# Substitutions in a minibinder for a PTS glucose-subfamily IIA component

The target is a glucose-subfamily IIA component of the PTS system from Thermoanaerobacteraceae, or possibly one domain of it.

Target sequence: MFNIFKKKTDKLLIKAPVDGDVVEIVDVPDEVFAQKLIGDGVAVIPEADIFVSPVDGIVTAVFPTKHAIGIRTKEGIEVMIHVGIDTVKLNGEGFVTFVTEGDKVKVGDKLLKIERTLIKSKAKSLVSPIVVTNMDRIKEFKKMTGKATAGQTVVIEAVI

Starting binder: MTEEEVLKLKEKVLRKHVRIALKNAKQGTIELLVKMYDALMSIKPKDYKSPEAAAEEVIKTDKKIQKMVKEFLKKQKQ

The predicted pose of the binder on its target:
Amino acid sequence: MFNIFKKKTDKLLIKAPVDGDVVEIVDVPDEVFAQKLIGDGVAVIPEADIFVSPVDGIVTAVFPTKHAIGIRTKEGIEVMIHVGIDTVKLNGEGFVTFVTEGDKVKVGDKLLKIERTLIKSKAKSLVSPIVVTNMDRIKEFKKMTGKATAGQTVVIEAVI
Amino acid sequence: MTEEEVLKLKEKVLRKHVRIALKNAKQGTIELLVKMYDALMSIKPKDYKSPEAAAEEVIKTDKKIQKMVKEFLKKQKQ
């Protein structure tokens, strides 16, 4: 496992942030995400309430409305989790965060808890994009869909 | 002017500012990107008395985002 890898080629594994069904980003019911305007990735339809960190890194953004979290990896890759669609308007209702900007996190560390029933009743969708925003640093980008377990299932493999 | 044209204007404004932010920022763009996304996506043509009124709001928002991006990039150059 050591000394065989190319020096200039690093592989980043991005894990599912929540138990659920991983779908393609183009199927998100929001044209900005579906057209990859702010990044490429996947989305998860959550089947649980706890979102965990999909990567090792530093939390770079936690919004006052708690609907989005940004994490930067040691390689400088910036990963955003956006919970649901049109969820900013809930103004934090149905969200509890466990982290703040500057926190160091590892894969599987709790980031936030959501109240799915409440959010589903008020938001456009629970479908939650997971995107890499600085795609210019990515040489290869492989996406996997289907059933996923939080902090375990790889959903993106990125060659840097 | 149509609702479709307003939606295309929103997309054009967002794409412009995202490109500027990602091209010029060294790091920490997620907060800015989500702010731009939320500001533009909150403008729904059906909530306005006409597509022209919605487009005027998109134009005002474009100017607000332009200031946001400029301030953000100034901090990046420290």

All structures and binding effects described here are predicted, not measured.

## Trial 1: Gln27→Ser and Leu33→Thr

The binder's loop residue Gln27 hydrogen-bonds to and rests against target Arg72, while Leu33, in helix 2, packs on target Thr133. With Ser and Thr in their places, would the design become a poorer binder?

Prediction: Yes, a poorer one. Ser27 only grazes target Arg72 and Glu78, and Thr33 has no lasting contact. Both side chains probably lack the necessary reach. The starting design stays.

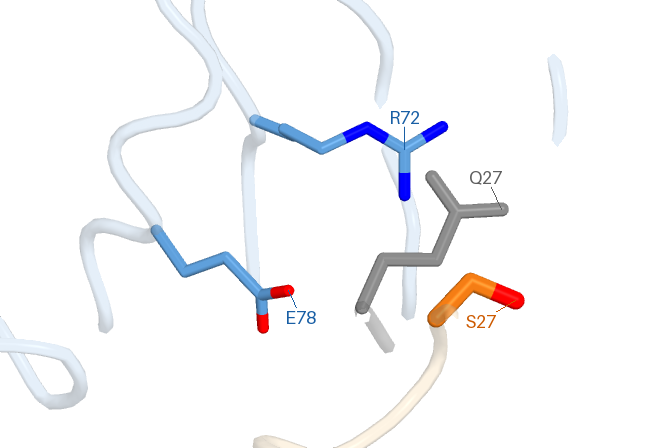
Gln27→Ser near Arg72 and Glu78, with the old side chain gray, the new one orange and target residues blue. Throughout, dashed lines are the polar contacts of just the one model drawn; the text counts only contacts that most of the models share.

## Trial 2: Gln27→Glu and Pro51→His

Binder Gln27 meets target Arg72, whereas Pro51, in helix 3, has no steady target contact. Would these substitutions hurt how the binder sticks?

Prediction: No, they should help. Glu27 forms a salt bridge with target Arg72, and His51 stays off the interface. Keeping glutamine's length while adding a complementary charge is the likely benefit, though neither substitution is tested alone. Both are carried forward in the best design so far.

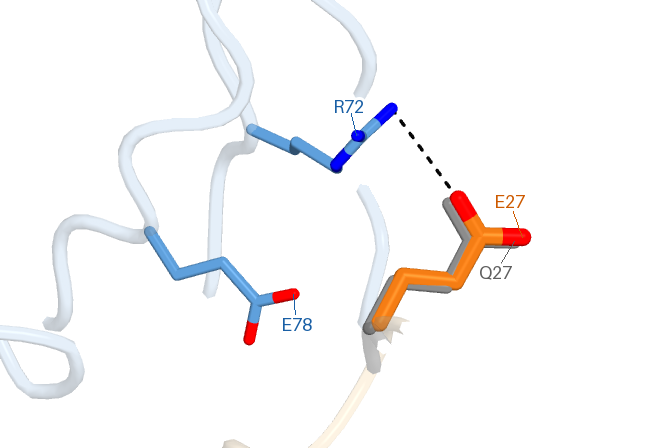
Gln27→Glu near target Arg72 and Glu78.

## Trial 3: Glu27→Lys and Tyr37→Arg

Binder Glu27 pairs with target Arg72. Tyr37, in helix 2, hydrogen-bonds to target Asp30 and packs against it, Val32, Phe33 and His82. Is this variant a downgrade from the best design so far?

Prediction: Yes, a large one, with no reliable binding arrangement. Lys27 may repel target Arg72, and arginine probably cannot replace the tyrosine ring among largely nonpolar neighbors. Neither is kept.

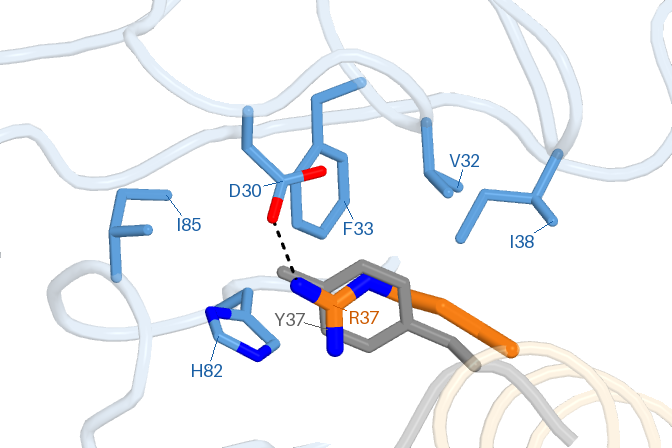
Tyr37→Arg among target Asp30, Val32, Phe33 and His82.

## Trial 4: Val18→Phe, Glu31→Gln and Lys35→Arg

In binder helix 1, Val18 touches target Ile38. In helix 2, Glu31 lies against target Phe63, near the like-charged Glu101, and Lys35 brushes Phe63. Suppose all three substitutions were present: would binding be poorer?

Prediction: Yes, poorer. Phe18 reaches target Val32, Leu37 and Ile38. Gln31 touches target Ala61 and Phe63 and hydrogen-bonds to Glu101, while Arg35 remains marginal. These seemingly favorable contacts do not explain the decline, and the variant is dropped.

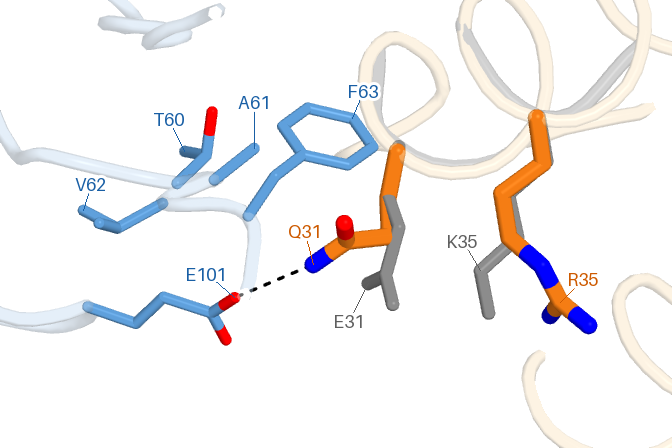
Glu31→Gln and Lys35→Arg near target Ala61, Phe63 and Glu101.

## Trial 5: Glu31→Tyr and Tyr37→Lys

Binder Glu31 rests on target Phe63, and Tyr37 contacts target Asp30, Val32, Phe33 and His82. Would Tyr31 and Lys37 weaken the binder's hold?

Prediction: Yes, they are expected to weaken it greatly. Tyr31 packs on target Ala61, Phe63 and Pro64. Lys37 makes a salt bridge with target Asp30 and still touches Val32 and Phe33, but loses His82. As in trial 3, a positive charge seems poor compensation for the ring, although Tyr31 may also contribute. Both are discarded.

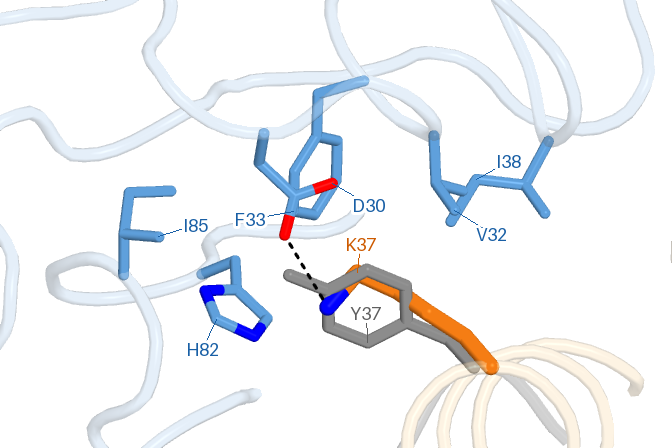
Tyr37→Lys among target Asp30, Val32, Phe33 and His82.

## Trial 6: Glu27→Trp, Gly28→Tyr and Met41→Tyr

In the binder's loop, Glu27 pairs with target Arg72, and the Gly28 backbone hydrogen-bonds to target Glu78. Met41, in helix 2, touches target Val32. Should this variant count as a downgrade?

Prediction: Yes, a severe one, with no dependable placement on the target. Bulky rings could crowd the loop, and replacing glycine may restrict the backbone shape that meets target Glu78. The effect of Tyr41 cannot be separated, and none is retained.

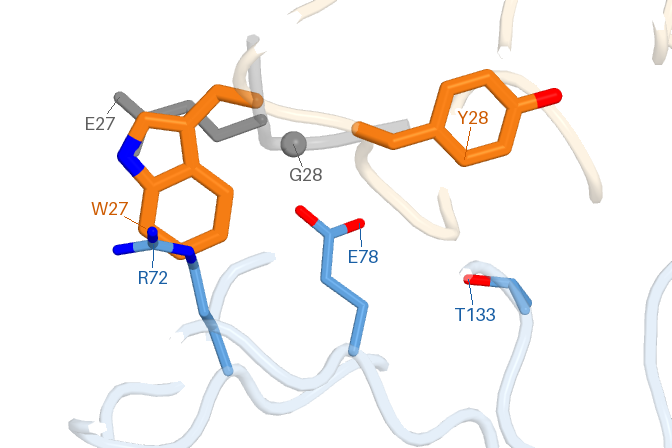
Glu27→Trp and Gly28→Tyr, laid onto the earlier design's pose, near target Arg72, Glu78 and Thr133.

## Trial 7: Glu11→Asn and Lys35→Asn

Binder Glu11, in helix 1, leans on target Leu37, and Lys35 skims target Phe63. With asparagine at both positions, would the design bind less well?

Prediction: Yes, less well. Asn11 trades its packing for a hydrogen bond to target Glu31, and Asn35 hardly meets Phe63. Binder Glu27 also loses its salt bridge. Reduced nonpolar contact and asparagine's low helix preference may both matter. Neither is kept.

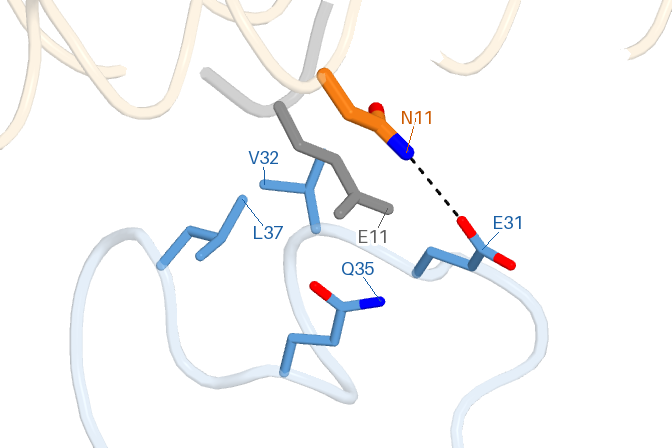
Glu11→Asn near target Glu31, Val32, Gln35 and Leu37.

## Trial 8: Ala21→Leu, Lys49→Asp and Gln66→Glu

Binder Ala21 in helix 1, Lys49 in a loop and Gln66 in helix 3 all lack steady target contacts. Would these substitutions hurt binding?

Prediction: No, they likely have no real effect. The new residues also stay clear of the target, which probably explains the tolerance, although binder Leu22 loses contact with target Thr133. The best design so far is unchanged.

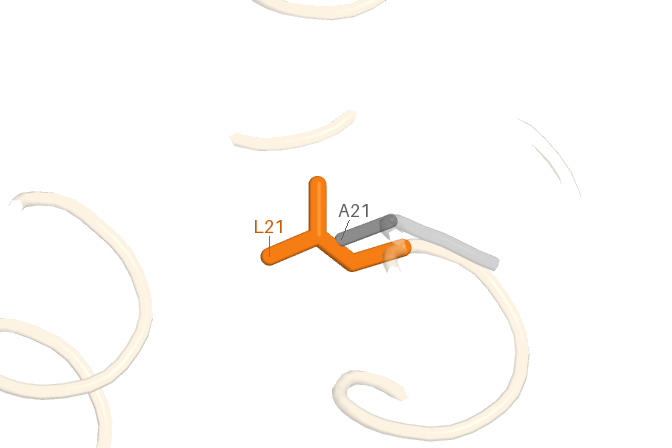
Ala21→Leu, with no target residue close enough to be drawn.

## Trial 9: Glu31→Lys and Val34→Ala

Binder Glu31 sits on target Phe63 near Glu101. One helical turn along, Val34 packs against target Phe63, Ala68 and Met80. Is the variant a step down?

Prediction: Yes, a long step down. Lys31 touches target Ala61 and forms a salt bridge with Glu101, but Ala34 retains only Phe63. Binder Glu27, Tyr37 and Asp38 lose contacts with target Arg72, His82 and His67, respectively. Alanine may underfill the hydrophobic patch and unsettle the helix, outweighing any charge benefit. Both are dropped.

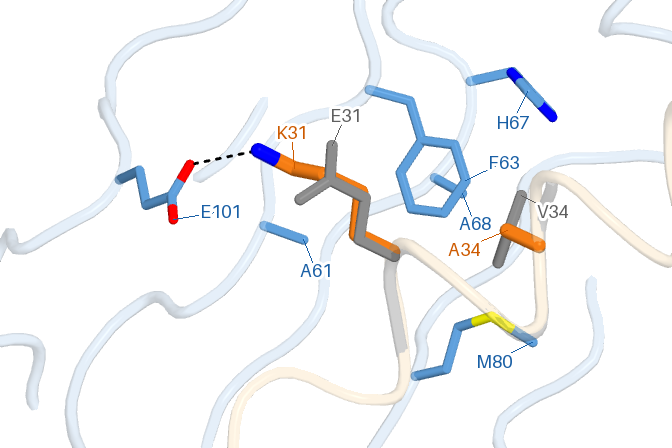
Val34→Ala and Glu31→Lys near target Phe63, Ala68, Met80 and Glu101.

## Trial 10: Leu7→Val and Leu14→Phe

In binder helix 1, Leu7 has no consistent target contact, and Leu14 rests on target Val32. Suppose Val7 and Phe14 were present: would this be a poorer binder?

Prediction: Yes, much poorer. Val7 grazes target Glu31, and Phe14 spreads over Val32, Leu37 and Ile38. Binder Arg15 gains contacts with target Gln35 and Leu37, while Glu11 and Leu22 lose their packing. The ring may shift helix 1, but the contacts do not account for so large a loss. Neither is retained.

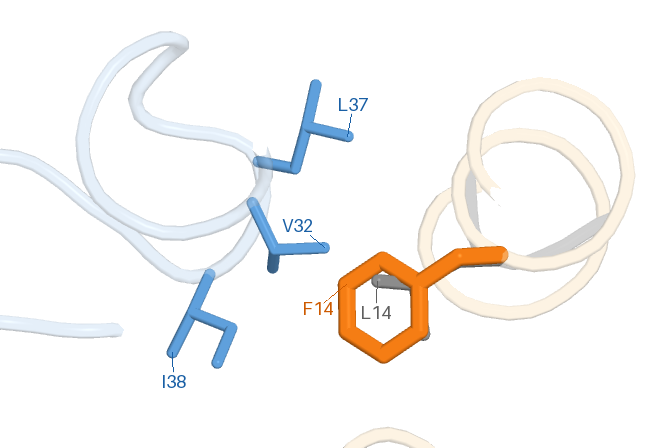
Leu14→Phe beside target Val32, Leu37 and Ile38.

## Trial 11: Arg15→Trp and Glu31→Pro

Binder Arg15, in helix 1, brushes target Gln35 and Leu37, while Glu31 packs on target Phe63. Would these substitutions loosen the binder's grip?

Prediction: Yes, it should loosen markedly. Trp15 settles against target Leu37, and Pro31 touches Ala61 instead of Phe63. Losing that contact or constraining the start of helix 2 with proline could be costly, though Trp15 may share responsibility. The variant is set aside.

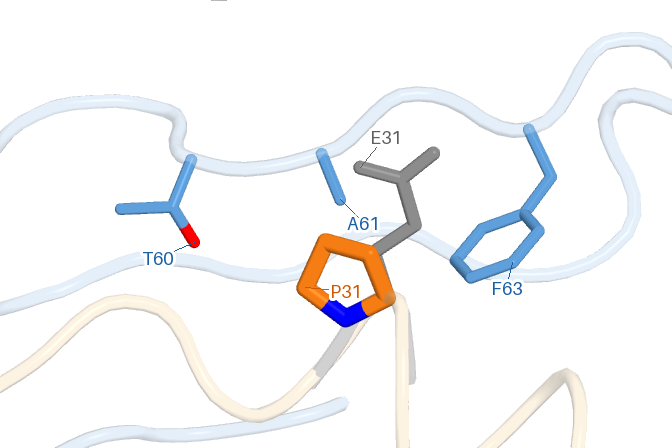
Glu31→Pro near target Thr60, Ala61 and Phe63.

## Trial 12: Leu14→Glu and Leu22→Ile

In binder helix 1, Leu14 contacts target Val32, and Leu22 contacts target Thr133. Does this pair of substitutions amount to a downgrade?

Prediction: Yes, a large one, leaving the bound arrangement uncertain. Glu14 would press a charge against a hydrophobic surface, the likelier problem, although isoleucine's branching could also disturb the helix. Neither is kept.

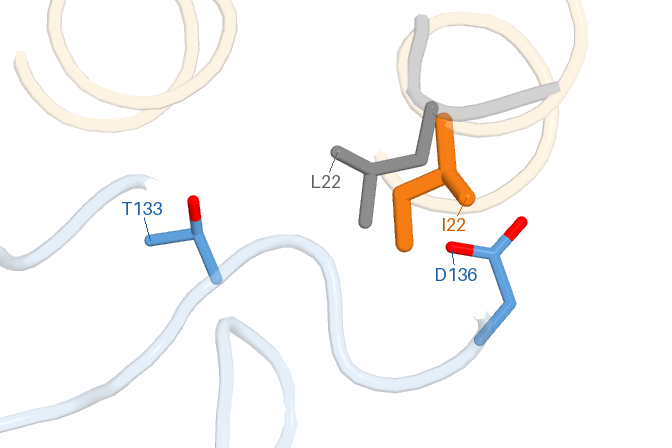
Leu22→Ile, laid onto the earlier design's pose, near target Thr133 and Asp136.

## Trial 13: Leu7→Lys and Ile30→Leu

Binder Leu7 has no steady target contact. Ile30, early in helix 2, nestles against the target's strand residues Gly70, Glu78, Val79 and Met80. With Lys7 and Leu30, would binding suffer?

Prediction: Yes, badly, and no convincing complex emerges. Leucine matches isoleucine in size but branches differently, so this site may demand a particular shape. Lys7 could also contribute, and both are dropped.

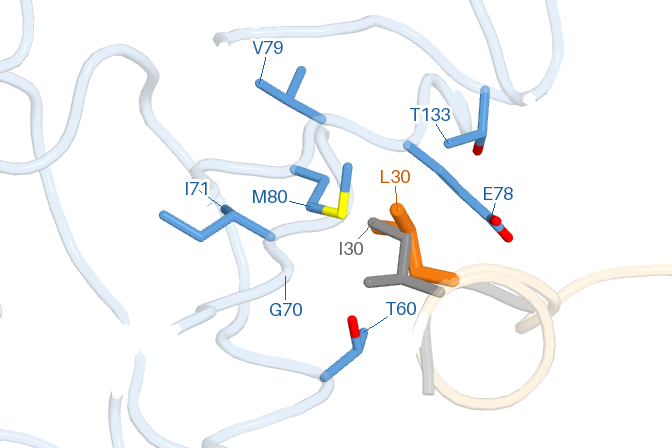
Ile30→Leu among target Gly70, Glu78, Val79 and Met80.

## Trial 14: Ile30→Tyr and Met41→His

Binder Ile30 fits against target Gly70, Glu78, Val79 and Met80, and Met41 lies on target Val32. Would these substitutions impair binding?

Prediction: Yes, they are expected to impair it severely, with no trustworthy pose. Tyrosine is probably too bulky for a site where the leucine variant also fares poorly, and histidine offers target Val32 a more polar partner. Neither is carried forward.

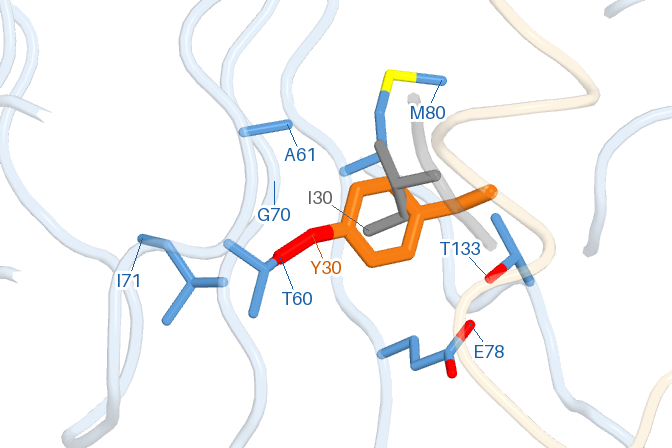
Ile30→Tyr among target Gly70, Glu78, Met80 and Thr133.

## Trial 15: Glu11→Leu, Ala21→Leu and Leu22→Asn

In binder helix 1, Glu11 touches target Leu37, Ala21 makes no steady contact, and Leu22 packs on target Thr133. Should this variant be considered a downgrade?

Prediction: No, a large upgrade. Leu11 packs on target Glu31, Val32 and Leu37. Leu21 stays off the interface, and Asn22 only skims target Thr133. Binder Leu7 gains contact with target Glu31, Leu14 with Ile38, and Arg15 hydrogen-bonds to Gln35, although binder Thr29 loses one hydrogen bond to target Glu78.

Leu11 probably seats the helix better by replacing a charge near the acidic target Glu31 with nonpolar surface, but it is not tested alone. All three substitutions join the best design so far.

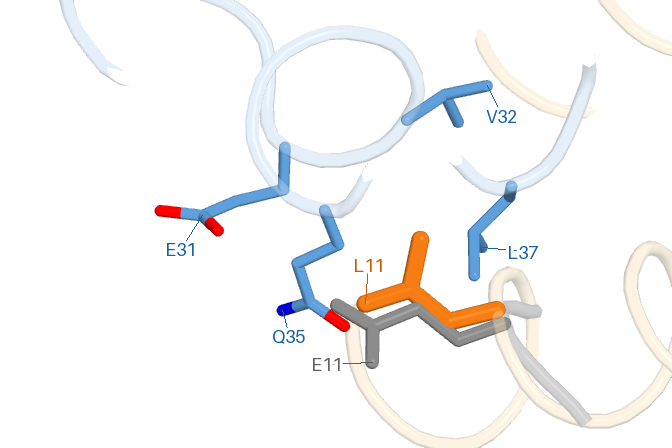
Glu11→Leu near target Glu31, Val32, Gln35 and Leu37.

## Trial 16: Leu11→Glu, Asn22→Leu and Glu27→Gln

Binder Leu11 covers target Glu31, Val32 and Leu37. Asn22 grazes target Thr133, and Glu27 now only brushes target Arg72 and Glu78. If all three returned to their starting identities, would the binder be poorer?

Prediction: Yes, far poorer. Glu11 hydrogen-bonds to target Gln35 instead of packing, and binder Leu7 and Leu14 lose contacts. Leu22 and Gln27 barely reach the target. This supports a central role for Leu11 and suggests that Leu21, still present, cannot sustain the gain. The reversions are dropped.

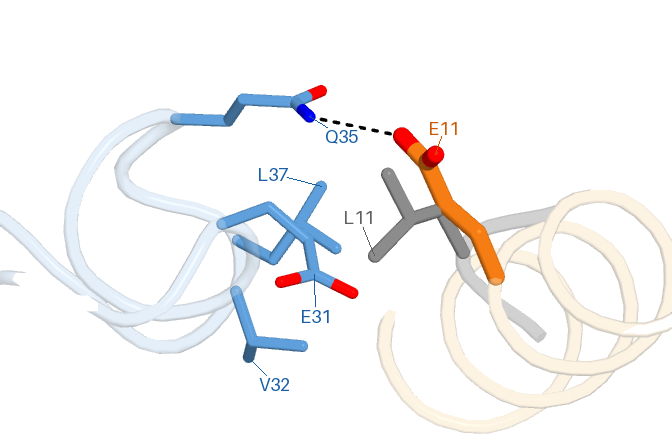
Leu11→Glu near target Glu31, Val32, Gln35 and Leu37.

## Trial 17: Glu31→Pro, Met41→Tyr and Lys44→Asn

Binder Glu31 touches target Phe63, Met41 touches target Val32, and the loop residue Lys44 forms a salt bridge with target Asp86. Would these substitutions hurt binding?

Prediction: Yes, they should hurt considerably. Pro31 again meets target Ala61 instead of Phe63, Tyr41 moves onto target Asp30, Ile85 and Asp86, and Asn44 makes no lasting contact. The lost salt bridge and altered packing at both ends of helix 2 are plausible causes. None is kept.

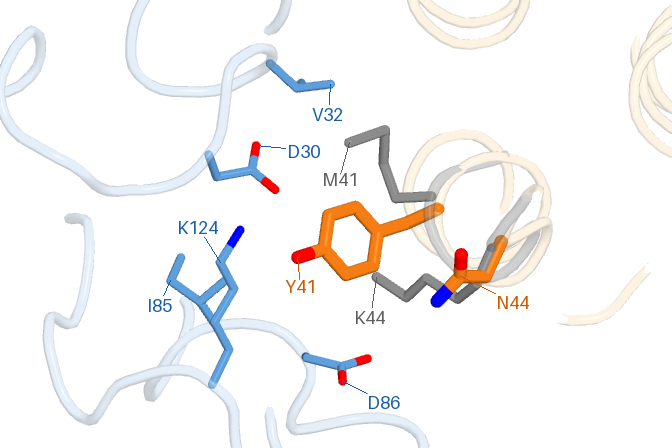
Met41→Tyr and Lys44→Asn near target Asp30, Val32, Ile85 and Asp86.

## The final design

The overall best comes from trial 15 and carries Glu11→Leu, Ala21→Leu, Leu22→Asn, Gln27→Glu and Pro51→His. It is predicted to bind far better than the starting design, with a confidently modelled interface.

Final binder: MTEEEVLKLKLKVLRKHVRILNKNAKEGTIELLVKMYDALMSIKPKDYKSHEAAAEEVIKTDKKIQKMVKEFLKKQKQ

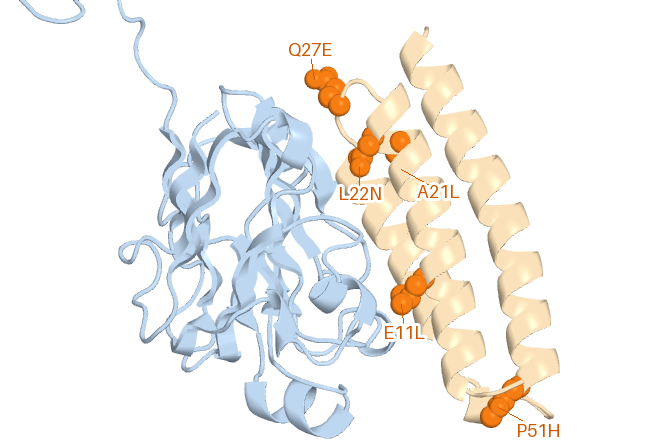
The whole final complex, with the target pale blue, the binder pale orange and side chains that differ from the start as orange spheres.

## What this target wants from a binder

On binder helix 1, the predictions favor leucines at positions 7, 11 and 14, covering target Glu31, Val32, Leu37 and Ile38, with Arg15 hydrogen-bonding to target Gln35.

On helix 2, they favor branched nonpolar Ile30 and Val34 around target Met80, Leu33 against target Thr133, and flexible Met41 against target Val32. Binder Tyr37 supplies both a ring for target Val32, Phe33 and His82 and a hydrogen bond to Asp30.

Polar contacts complete the modelled interface: the binder's Gly28 and Thr29 backbone meets target Glu78, binder Asp38 meets target His67, and binder Lys44 meets target Asp86. Glutamate is favored at binder position 27, though its salt bridge does not persist. No variant replacing binder Glu31 improves, despite the like charge nearby.

The predictions argue against polar residues at binder positions 11 and 14, positive charge at 37, reshaping 30 or shrinking 34, and aromatic bulk at 14 or in the loop at 27 and 28. Because the substitutions come in groups, each preference remains an inference, and extra contacts alone do not ensure better predicted binding.